Designing an antibody Fv against SdhE

The target was SdhE, an FAD assembly factor from Alphaproteobacteria. The binding site lay mostly in its C-terminal region, where helices and loops present glutamates, asparagines and a few hydrophobic side chains.

Target sequence: MNQSLGLTEYYQRFISLHCKLVHNHEFKMDDFRKRLLYKASHRGMKEADRLIGDFALARIGTLSESQLTSFDLLLDESDNDLLKWIMEREEIPGWVDSNLITEIINFNNEQ

Starting design: VH: QVQLVQSGGGVVQPGRSLKLSCLASGYTISKSRMNWVKQRPGRGLEWIGRINVRFEVIHYNQDFKDRFTISRDKSKNTLYLQMNSLRPEDTAVYYCARTKDSGLGDWGQGTLVTVSS VL: DIQMTQSPSTLSASVGDRVTITCKASENINTYLSWYQQKPGKAPKLLIYGASKLQTGVPSRFSGSGSGTDFTLTISSLQPDDFATYYCGQQRLLHLTFGQGTKVEVK

Folding the sequences together gives this model.
Amino acid sequence: MNQSLGLTEYYQRFISLHCKLVHNHEFKMDDFRKRLLYKASHRGMKEADRLIGDFALARIGTLSESQLTSFDLLLDESDNDLLKWIMEREEIPGWVDSNLITEIINFNNEQ
Amino acid sequence: QVQLVQSGGGVVQPGRSLKLSCLASGYTISKSRMNWVKQRPGRGLEWIGRINVRFEVIHYNQDFKDRFTISRDKSKNTLYLQMNSLRPEDTAVYYCARTKDSGLGDWGQGTLVTVSS
Amino acid sequence: DIQMTQSPSTLSASVGDRVTITCKASENINTYLSWYQQKPGKAPKLLIYGASKLQTGVPSRFSGSGSGTDFTLTISSLQPDDFATYYCGQQRLLHLTFGQGTKVEVK
């Protein structure tokens, strides 16, 4: 079990690891983004924490408001379903925002 | 930079088997999604299948799943296509290609397979 | 599987012409469509991904548009290097499918 870092530690790690992004992009870290980062990183399954949490760590500060709304809804799905979609084991259902899942897939399978 | 170098083709008799290779350089295949694509002479592109190498997930076009198998060797940075029970209609150029940003961004040079008696 | 239909199958054009090729998906693929160029004896080359995003190194005379089921590749001013066969392909589903191709040839 990966007991995720506290929110302050995640924030500090995020800034330290992605300092270049802060300089070059519209970076936002309001309370909603912090809550979603925590929710994405504290799923209870080690692989879900990694695949979803690492994406959130990299992108939560730059996602648009509409993407954040979609991410919030997506995080209500079960870890088993999310992992099947992210690992490309099963098709993404029609009711799920395929654009955001595809970004998570690309993030975890790029280079 | 990124290159996919293919090998393993040739002329074979119907009913025989052949294993194609696709050697990647400029990146490691361990986190990539790799595809095989068939093109018969004078015809269009036909997707054979894809492996998500990171998660070891393979999907096939139904037309090929009974006779063709995708595999890889991470230590050799190489993708394979095992083709069994070859038929004359399998005569084609076979390409390997890497998925990037929802497209096939890098392609091998192609390997000609000729199935004739 | 999602079927991809290109039109026209063959197009005769002259250097300088504006060329338009269409691709229709049998169901909604959002923007998960790519365009490829292929010359005889060569591997296909990615031109456009995500329906409209230009691949690095591809000339700006190429552009793509569309979403959902109807997509267009446009070459604003055809050059000698652009006589080739063009394919669309979708990656919305786990199973990839290609259009049958459009050959652009000298008029």
């Amino acid at each position: 079990m990966n007991q995720s870092l506290g929110l302050t530690e995640y924030y500090q790690r995020f800034i330290s690891l992605h300092c270049k992004l802060v300089h070059n992009h519209e970076f936002k870290m309001d309370d909603f983004r912090k809550r979603l980062l925590y929710k994405a990183s504290h799923r209870g399954m080690k692989e879900a924490d990694r695949l979803i949490g690492d994406f959130a760590l990299a992108r939560i500060g730059t996602l648009s408001e509409s993407q954040l709304t979609s991410f919030d809804l997506l995080l209500d799905e079960s870890d088993n379903d999310l992992l099947k979609w992210i690992m490309e084991r099963e098709e993404i259902p029609g009711w799920v925002d395929s654009n955001l899942i595809t970004e998570i897939i690309n993030f975890n399978n790029e280079q | 930079q990124v290159q996919l170098v293919q090998s393993g083709g040739g002329v074979v008799q119907p009913g025989r088997s052949l294993k194609l290779s696709c050697l990647a350089s400029g990146y490691t295949i361990s986190k990539s999604r790799m595809n095989w694509v068939k093109q018969r002479p004078g015809r269009g592109l036909e997707w054979i299948g894809r492996i998500n190498v990171r998660f070891e997930v393979i999907h096939y076009n139904q037309d090929f799943k009974d006779r063709f198998t995708i595999s890889r060797d991470k230590s050799k940075n190489t993708l394979y296509l095992q083709m069994n029970s070859l038929r004359p209609e399998d005569t084609a150029v076979y390409y390997c290609a890497r998925t990037k940003d929802s497209g096939l961004g890098d392609w091998g040079q192609g390997t000609l397979v000729t199935v004739s008696s | 599987d999602i079927q991809m239909t290109q039109s026209p199958s063959t197009l005769s054009a002259s250097v300088g012409d504006r060329v338009t090729i269409t691709c229709k998906a049998s169901e909604n693929i959002n923007t998960y469509l790519s365009w490829y160029q292929q010359k005889p004896g060569k591997a296909p080359k990615l031109l456009i991904y995500g329906a409209s995003k230009l691949q690095t190194g591809v000339p700006s005379r190429f552009s793509g548009s569309g979403s959902g089921t109807d997509f267009t590749l446009t070459i604003s001013s055809l050059q000698p290097d652009d006589f080739a066969t063009y394919y669309c392909g979708q990656q919305r589903l786990l199973h990839l499918t290609f259009g049958q191709g459009t050959k652009v040839e000298v008029k």

Binder residues are marked HC (heavy chain) or LC (light chain) and numbered sequentially along each chain; unmarked residues belong to the target. All structures were predicted, and every effect reflects a computed assessment of the interface rather than a measurement.

At the start, HC Arg33 formed salt bridges with target Glu88 and Glu110, and HC Phe55 rested against Leu51 and Met87. The light chain met the Glu88 to Glu91 loop and the helix bearing Ser98, Asn99 and Thr102. Each candidate was made from, and compared with, the best design so far, called the working design.

Candidate 1. LC Leu93→Thr made predicted binding stronger. Both side chains at this CDR-L3 position lay against Glu91, but the smaller, polar threonine may suit an acidic loop better. Elsewhere, HC Arg50 gained a salt bridge with Glu88, the HC Thr28 backbone hydrogen-bonded to Gln111, and HC Phe55 reached Asn109. This became the working design.

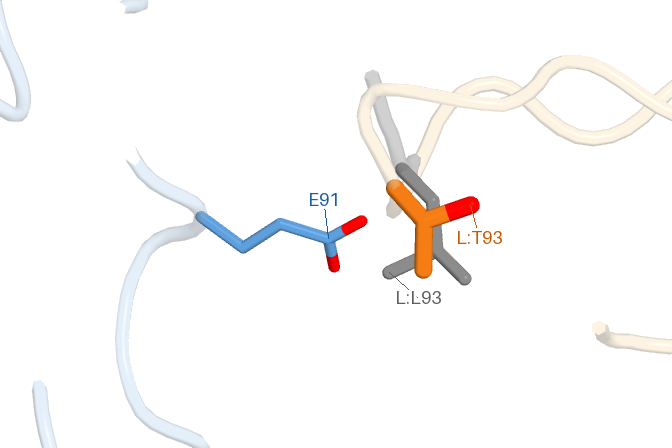
LC Leu93→Thr beside target Glu91, with the old side chain gray, the new one orange and the target blue. Each close-up shows one of several predicted models, with close polar atoms joined by dashes; the text goes by what most predictions agree on, which may be fewer bonds.

Candidate 2. With LC Tyr32→Val, predicted binding was about the same. The CDR-L1 tyrosine had hydrogen-bonded to Ser98, Asn99 and Thr102, whereas valine only leaned on Asn99. New hydrogen bonds, from LC Thr31 to Asn99 and from the HC Lys31 backbone to Asn109, may have compensated. The substitution was not kept.

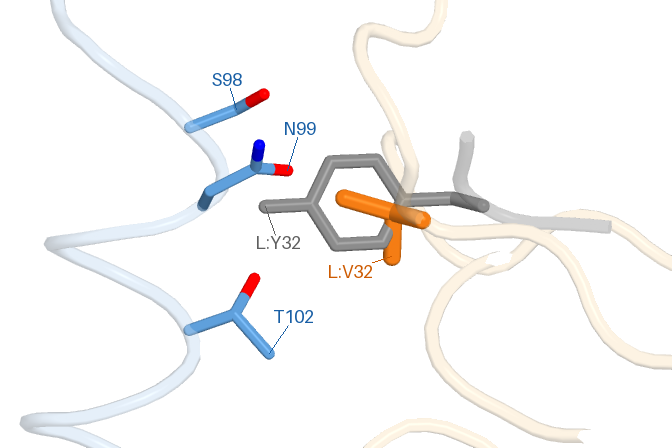
LC Tyr32→Val with target Ser98, Asn99 and Thr102.

Candidate 3. HC Phe55→Leu gave far weaker predicted binding. The CDR-H2 phenylalanine had covered Leu51, Met87 and Asn109, and with leucine the binder could not be placed reliably. Since leucine is also hydrophobic, this patch probably favors the ring's size and flat shape.

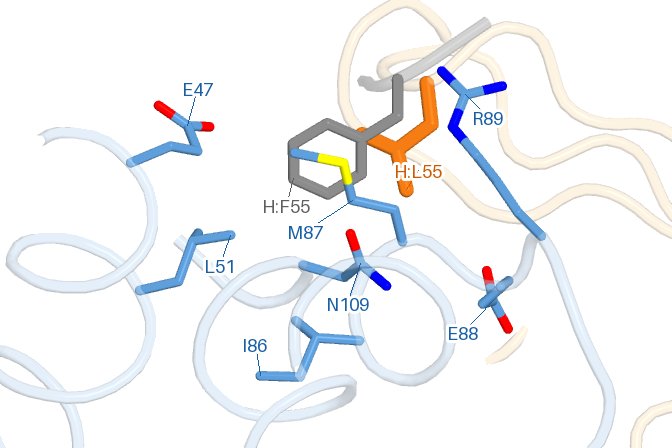
HC Phe55→Leu among target residues including Leu51, Met87 and Asn109.

Candidate 4. For HC Asn52→Gln + HC Phe55→Glu + HC Lys100→Phe, predicted binding was far weaker, with no dependable model of the complex. HC Asn52 had hydrogen-bonded to Glu88 and Asn109, while HC Lys100 had only grazed Glu110. A carboxylate facing Leu51 and Met87 was a plausible cause, though its effect was not isolated.

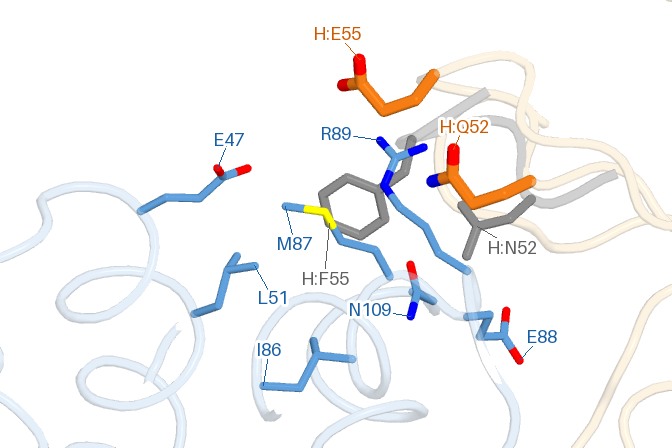
HC Asn52→Gln + HC Phe55→Glu, laid onto the working design's pose near target Leu51, Met87, Glu88 and Asn109.

Candidate 5. HC Lys31→Ser + HC Lys100→Asn + LC Arg92→Leu weakened predicted binding. HC Lys31 had lain along Asn108, Asn109 and Glu110, a stretch the short serine scarcely reached. LC Leu92 could not replace arginine's hydrogen bond to the Ile92 backbone, and HC Asn100 made no lasting contact. Lost reach and lost hydrogen bonding may both have mattered.

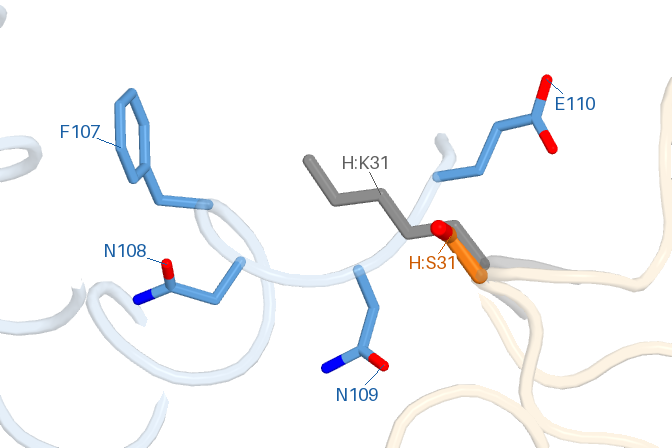
HC Lys31→Ser beside target Phe107 through Glu110.

Candidate 6. After HC Lys100→Arg + LC Thr93→Asn + LC His95→Asn, predicted binding was weaker. Little changed locally: HC Arg100 still brushed Glu110, LC Asn93 still met Glu91, and LC Asn95 lost only a marginal contact with Glu91. The salt bridge from HC Arg50 to Glu88 disappeared, however, so the cost may have been indirect.

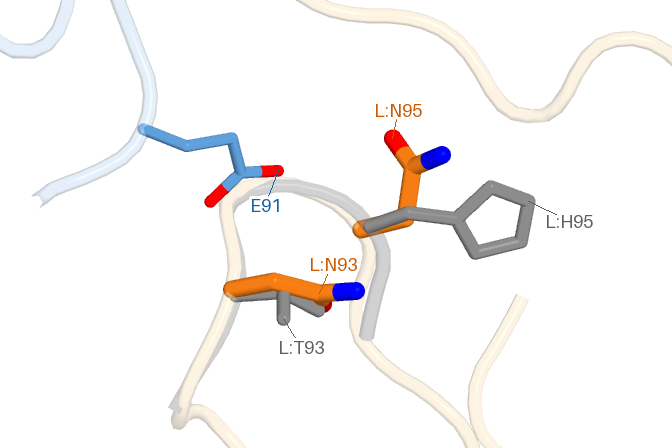
LC Thr93→Asn + LC His95→Asn around target Glu91.

Candidate 7. HC Thr28→Val left predicted binding essentially unchanged. This CDR-H1 residue bonded to Gln111 through its backbone, which valine did too, so the threonine hydroxyl appeared dispensable. The working design retained threonine.

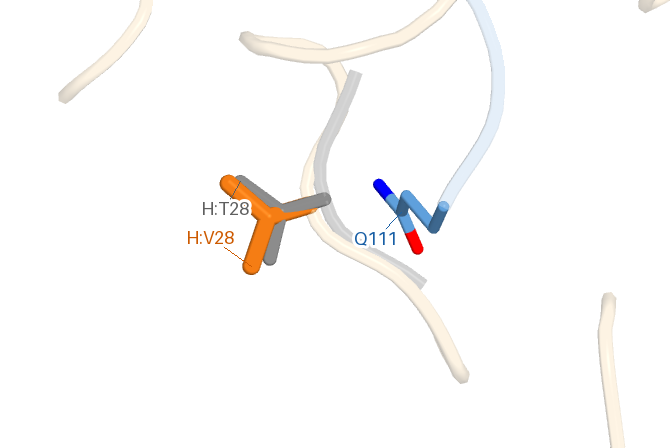
HC Thr28→Val next to target Gln111.

Candidate 8. HC Phe55→Tyr + HC Ser102→Ala + LC Arg92→Pro made predicted binding much weaker. Tyrosine still covered Leu51 and Met87 but added a hydroxyl near that nonpolar patch. Alanine gave up faint contacts with Thr102 and Asn106, while proline lost the bond to Ile92 and may have constrained CDR-L3. Their contributions could not be separated.

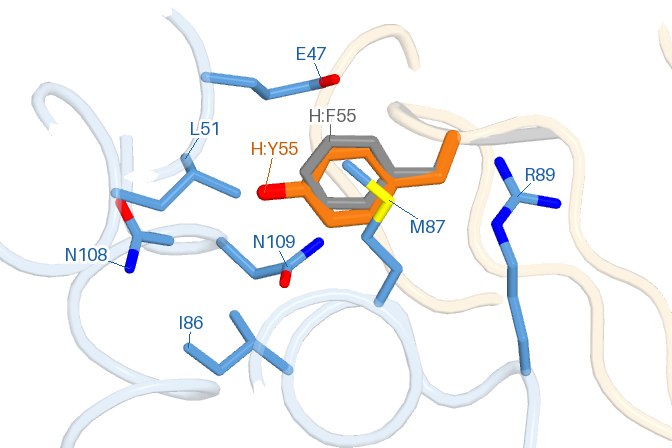
HC Phe55→Tyr with target residues including Leu51, Met87 and Asn109.

Candidate 9. With HC Tyr27→Arg + HC Arg33→Gly + HC Asp101→Asn, predicted binding was far weaker and the binder's placement became uncertain. HC Tyr27 had hardly met Gln111, and HC Asp101 had bonded to Glu110 through its backbone. The likeliest cost was therefore the removal of HC Arg33, which had paired with Glu88 and Glu110 and hydrogen-bonded to Asn106, although that substitution was not tested alone.

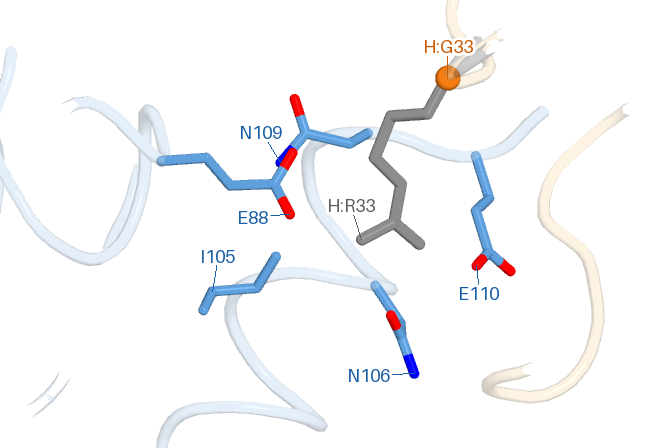
HC Arg33→Gly, laid onto the working design's pose near target Glu88, Asn106 and Glu110.

Candidate 10. HC Arg33→Asn + HC Phe55→Arg + LC Asn30→Arg led to far weaker predicted binding, and no trustworthy pose emerged. The substitutions took the positive charge from between the glutamates, put a charge at the hydrophobic patch, and replaced a hydrogen-bond partner of Ser98. Any of these could have contributed.

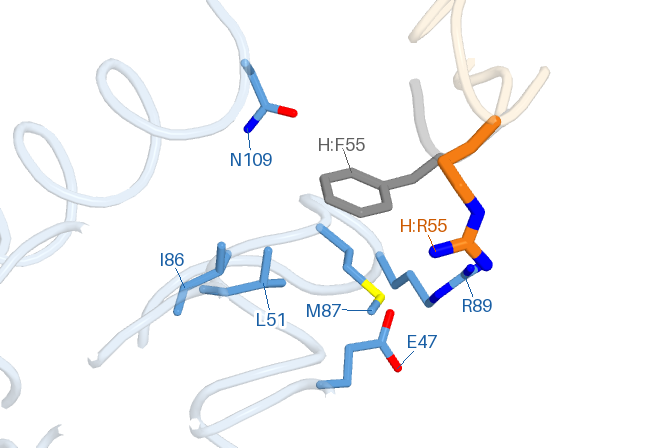
HC Phe55→Arg, laid onto the working design's pose near target Leu51, Met87 and Arg89.

Candidate 11. HC Asp101→Arg had no clear effect on predicted binding and was not carried forward. Reversing this CDR-H3 charge removed a likely repulsion with Glu110 and preserved the backbone hydrogen bond. However, HC Arg33 lost its own salt bridge to Glu110, perhaps cancelling the benefit.

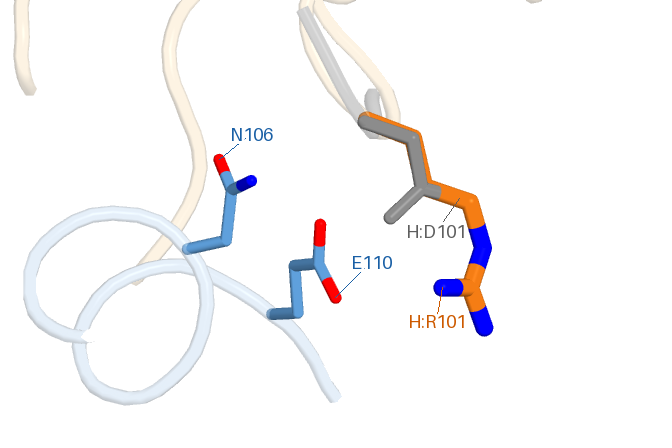
HC Asp101→Arg beside target Asn106 and Glu110.

Candidate 12. For HC Thr28→Ser + HC Phe55→Ala + LC Asn30→Ser, predicted binding was much weaker, and the complex could not be modelled with confidence. The serines could in principle have preserved the bonds to Gln111 and Ser98. Alanine offered little to cover Leu51 and Met87, making it the main suspect in light of candidate 3.

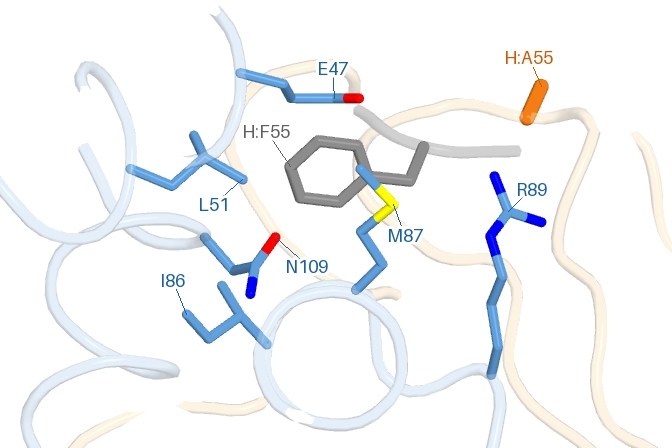
HC Phe55→Ala, laid onto the working design's pose near target Leu51, Met87 and Asn109.

Candidate 13. HC Arg33→Ser + LC Tyr32→Phe + LC Leu94→Ile greatly weakened predicted binding. Serine offered just a hydrogen bond to Glu88 in place of arginine's salt bridges. Phenylalanine stayed against the helix without tyrosine's hydrogen bonds, and isoleucine held Glu90 and Glu91 but lost Glu88. The missing charge was a reasonable, unproven explanation.

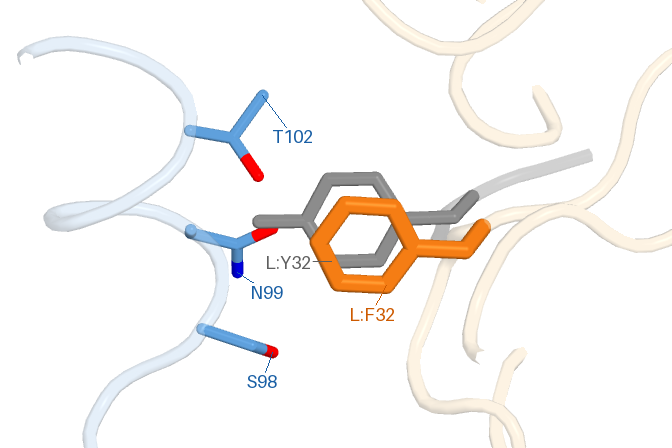
LC Tyr32→Phe with target Ser98, Asn99 and Thr102.

Candidate 14. With HC Asp101→Tyr, predicted binding was weaker. Like arginine before it, tyrosine kept the backbone bond to Glu110 and removed the nearby negative charge. HC Phe55 lost touch with Asn109, but that had also happened in candidate 11, so the contacts did not explain the result.

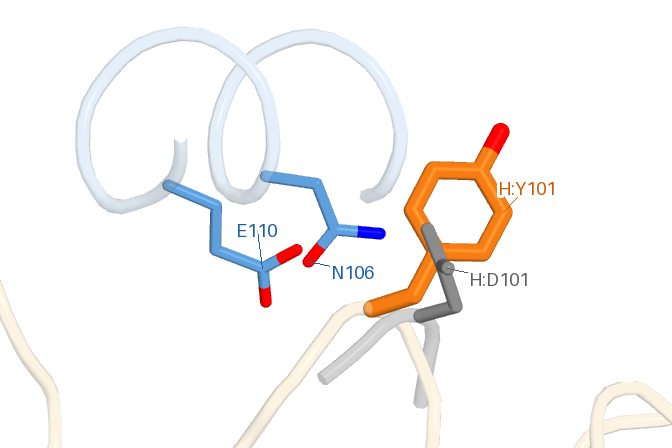
HC Asp101→Tyr beside target Asn106 and Glu110.

Candidate 15. HC Arg33→Asn + HC Asn52→Tyr + LC Tyr32→Gln produced far weaker predicted binding, without a reliable pose. Both original heavy-chain residues had engaged Glu88 and Asn109, so removing charge and adding bulk may have disrupted that polar network. The ring against Ser98 and Thr102 was removed as well.

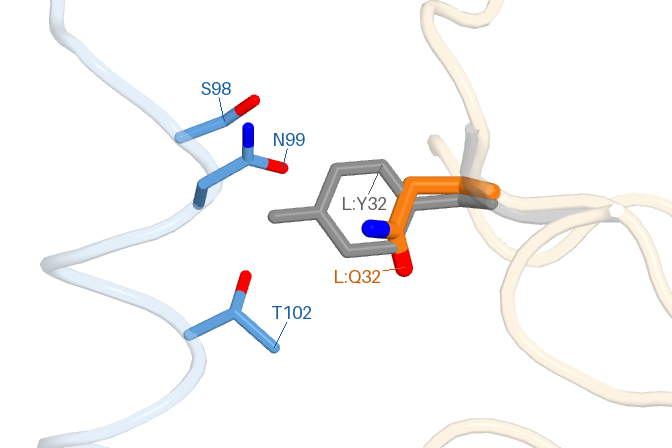
LC Tyr32→Gln, laid onto the working design's pose near target Ser98, Asn99 and Thr102.

Candidate 16. HC Lys31→Arg + HC Arg54→Leu + LC Tyr32→Phe gave stronger predicted binding. HC Arg31 hydrogen-bonded to the Asn108 backbone, bonded to Asn109 through its own backbone and touched Gln111, despite approaching the like-charged target Arg50. HC Leu54 lay against Asn108 where arginine had made a hydrogen bond, and LC Phe32 covered Ser98, Asn99 and Thr102. The exchange of roles around Asn108 may have helped, but no substitution could be credited alone. All three were kept.

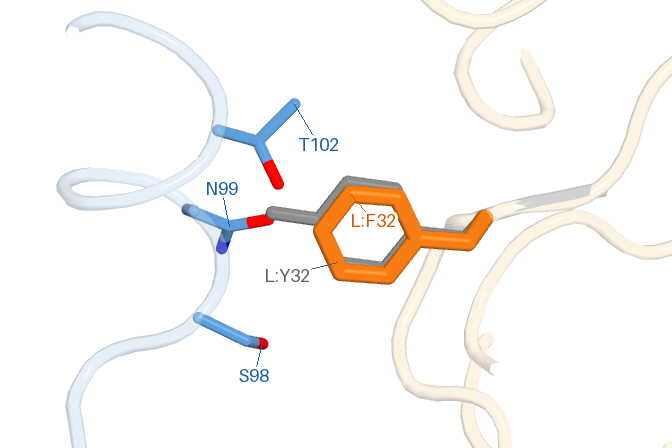
LC Tyr32→Phe against target Ser98, Asn99 and Thr102.

Candidate 16 was the best design overall, carrying HC Lys31→Arg + HC Arg54→Leu + LC Tyr32→Phe + LC Leu93→Thr. Its predicted binding was far stronger than that of the starting design, and its interface was modelled with confidence.

Final design: VH: QVQLVQSGGGVVQPGRSLKLSCLASGYTISRSRMNWVKQRPGRGLEWIGRINVLFEVIHYNQDFKDRFTISRDKSKNTLYLQMNSLRPEDTAVYYCARTKDSGLGDWGQGTLVTVSS VL: DIQMTQSPSTLSASVGDRVTITCKASENINTFLSWYQQKPGKAPKLLIYGASKLQTGVPSRFSGSGSGTDFTLTISSLQPDDFATYYCGQQRTLHLTFGQGTKVEVK

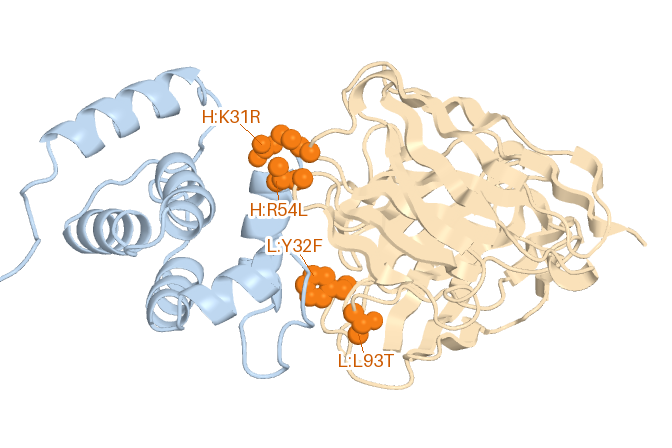
The final complex, with the target pale blue, the binder pale orange and side chains that differ from the start as orange spheres.

The predictions favored a binder that combined an aromatic contact with a charged, polar network. Phenylalanine at HC 55, over Leu51 and Met87, had the clearest support, since even leucine alone was very costly. Around Glu88, the favored arrangement was arginine at HC 33 and HC 50 with a compact asparagine at HC 52. Every candidate that replaced HC Arg33 or HC Asn52 had far weaker predicted binding, although each carried other substitutions too.

Around this core, the predictions favored a long basic side chain at HC 31 together with leucine at HC 54 and phenylalanine at LC 32, where tyrosine's hydrogen bonds appeared unnecessary. Along the acidic loop, they favored a small polar threonine at LC 93, flanked by the retained LC Arg92 and LC Leu94. They argued against replacing the HC Phe55 ring or putting tyrosine at HC 101 and, on evidence from combined substitutions only, against stripping the basic side chains from HC 31, HC 33 or LC 92.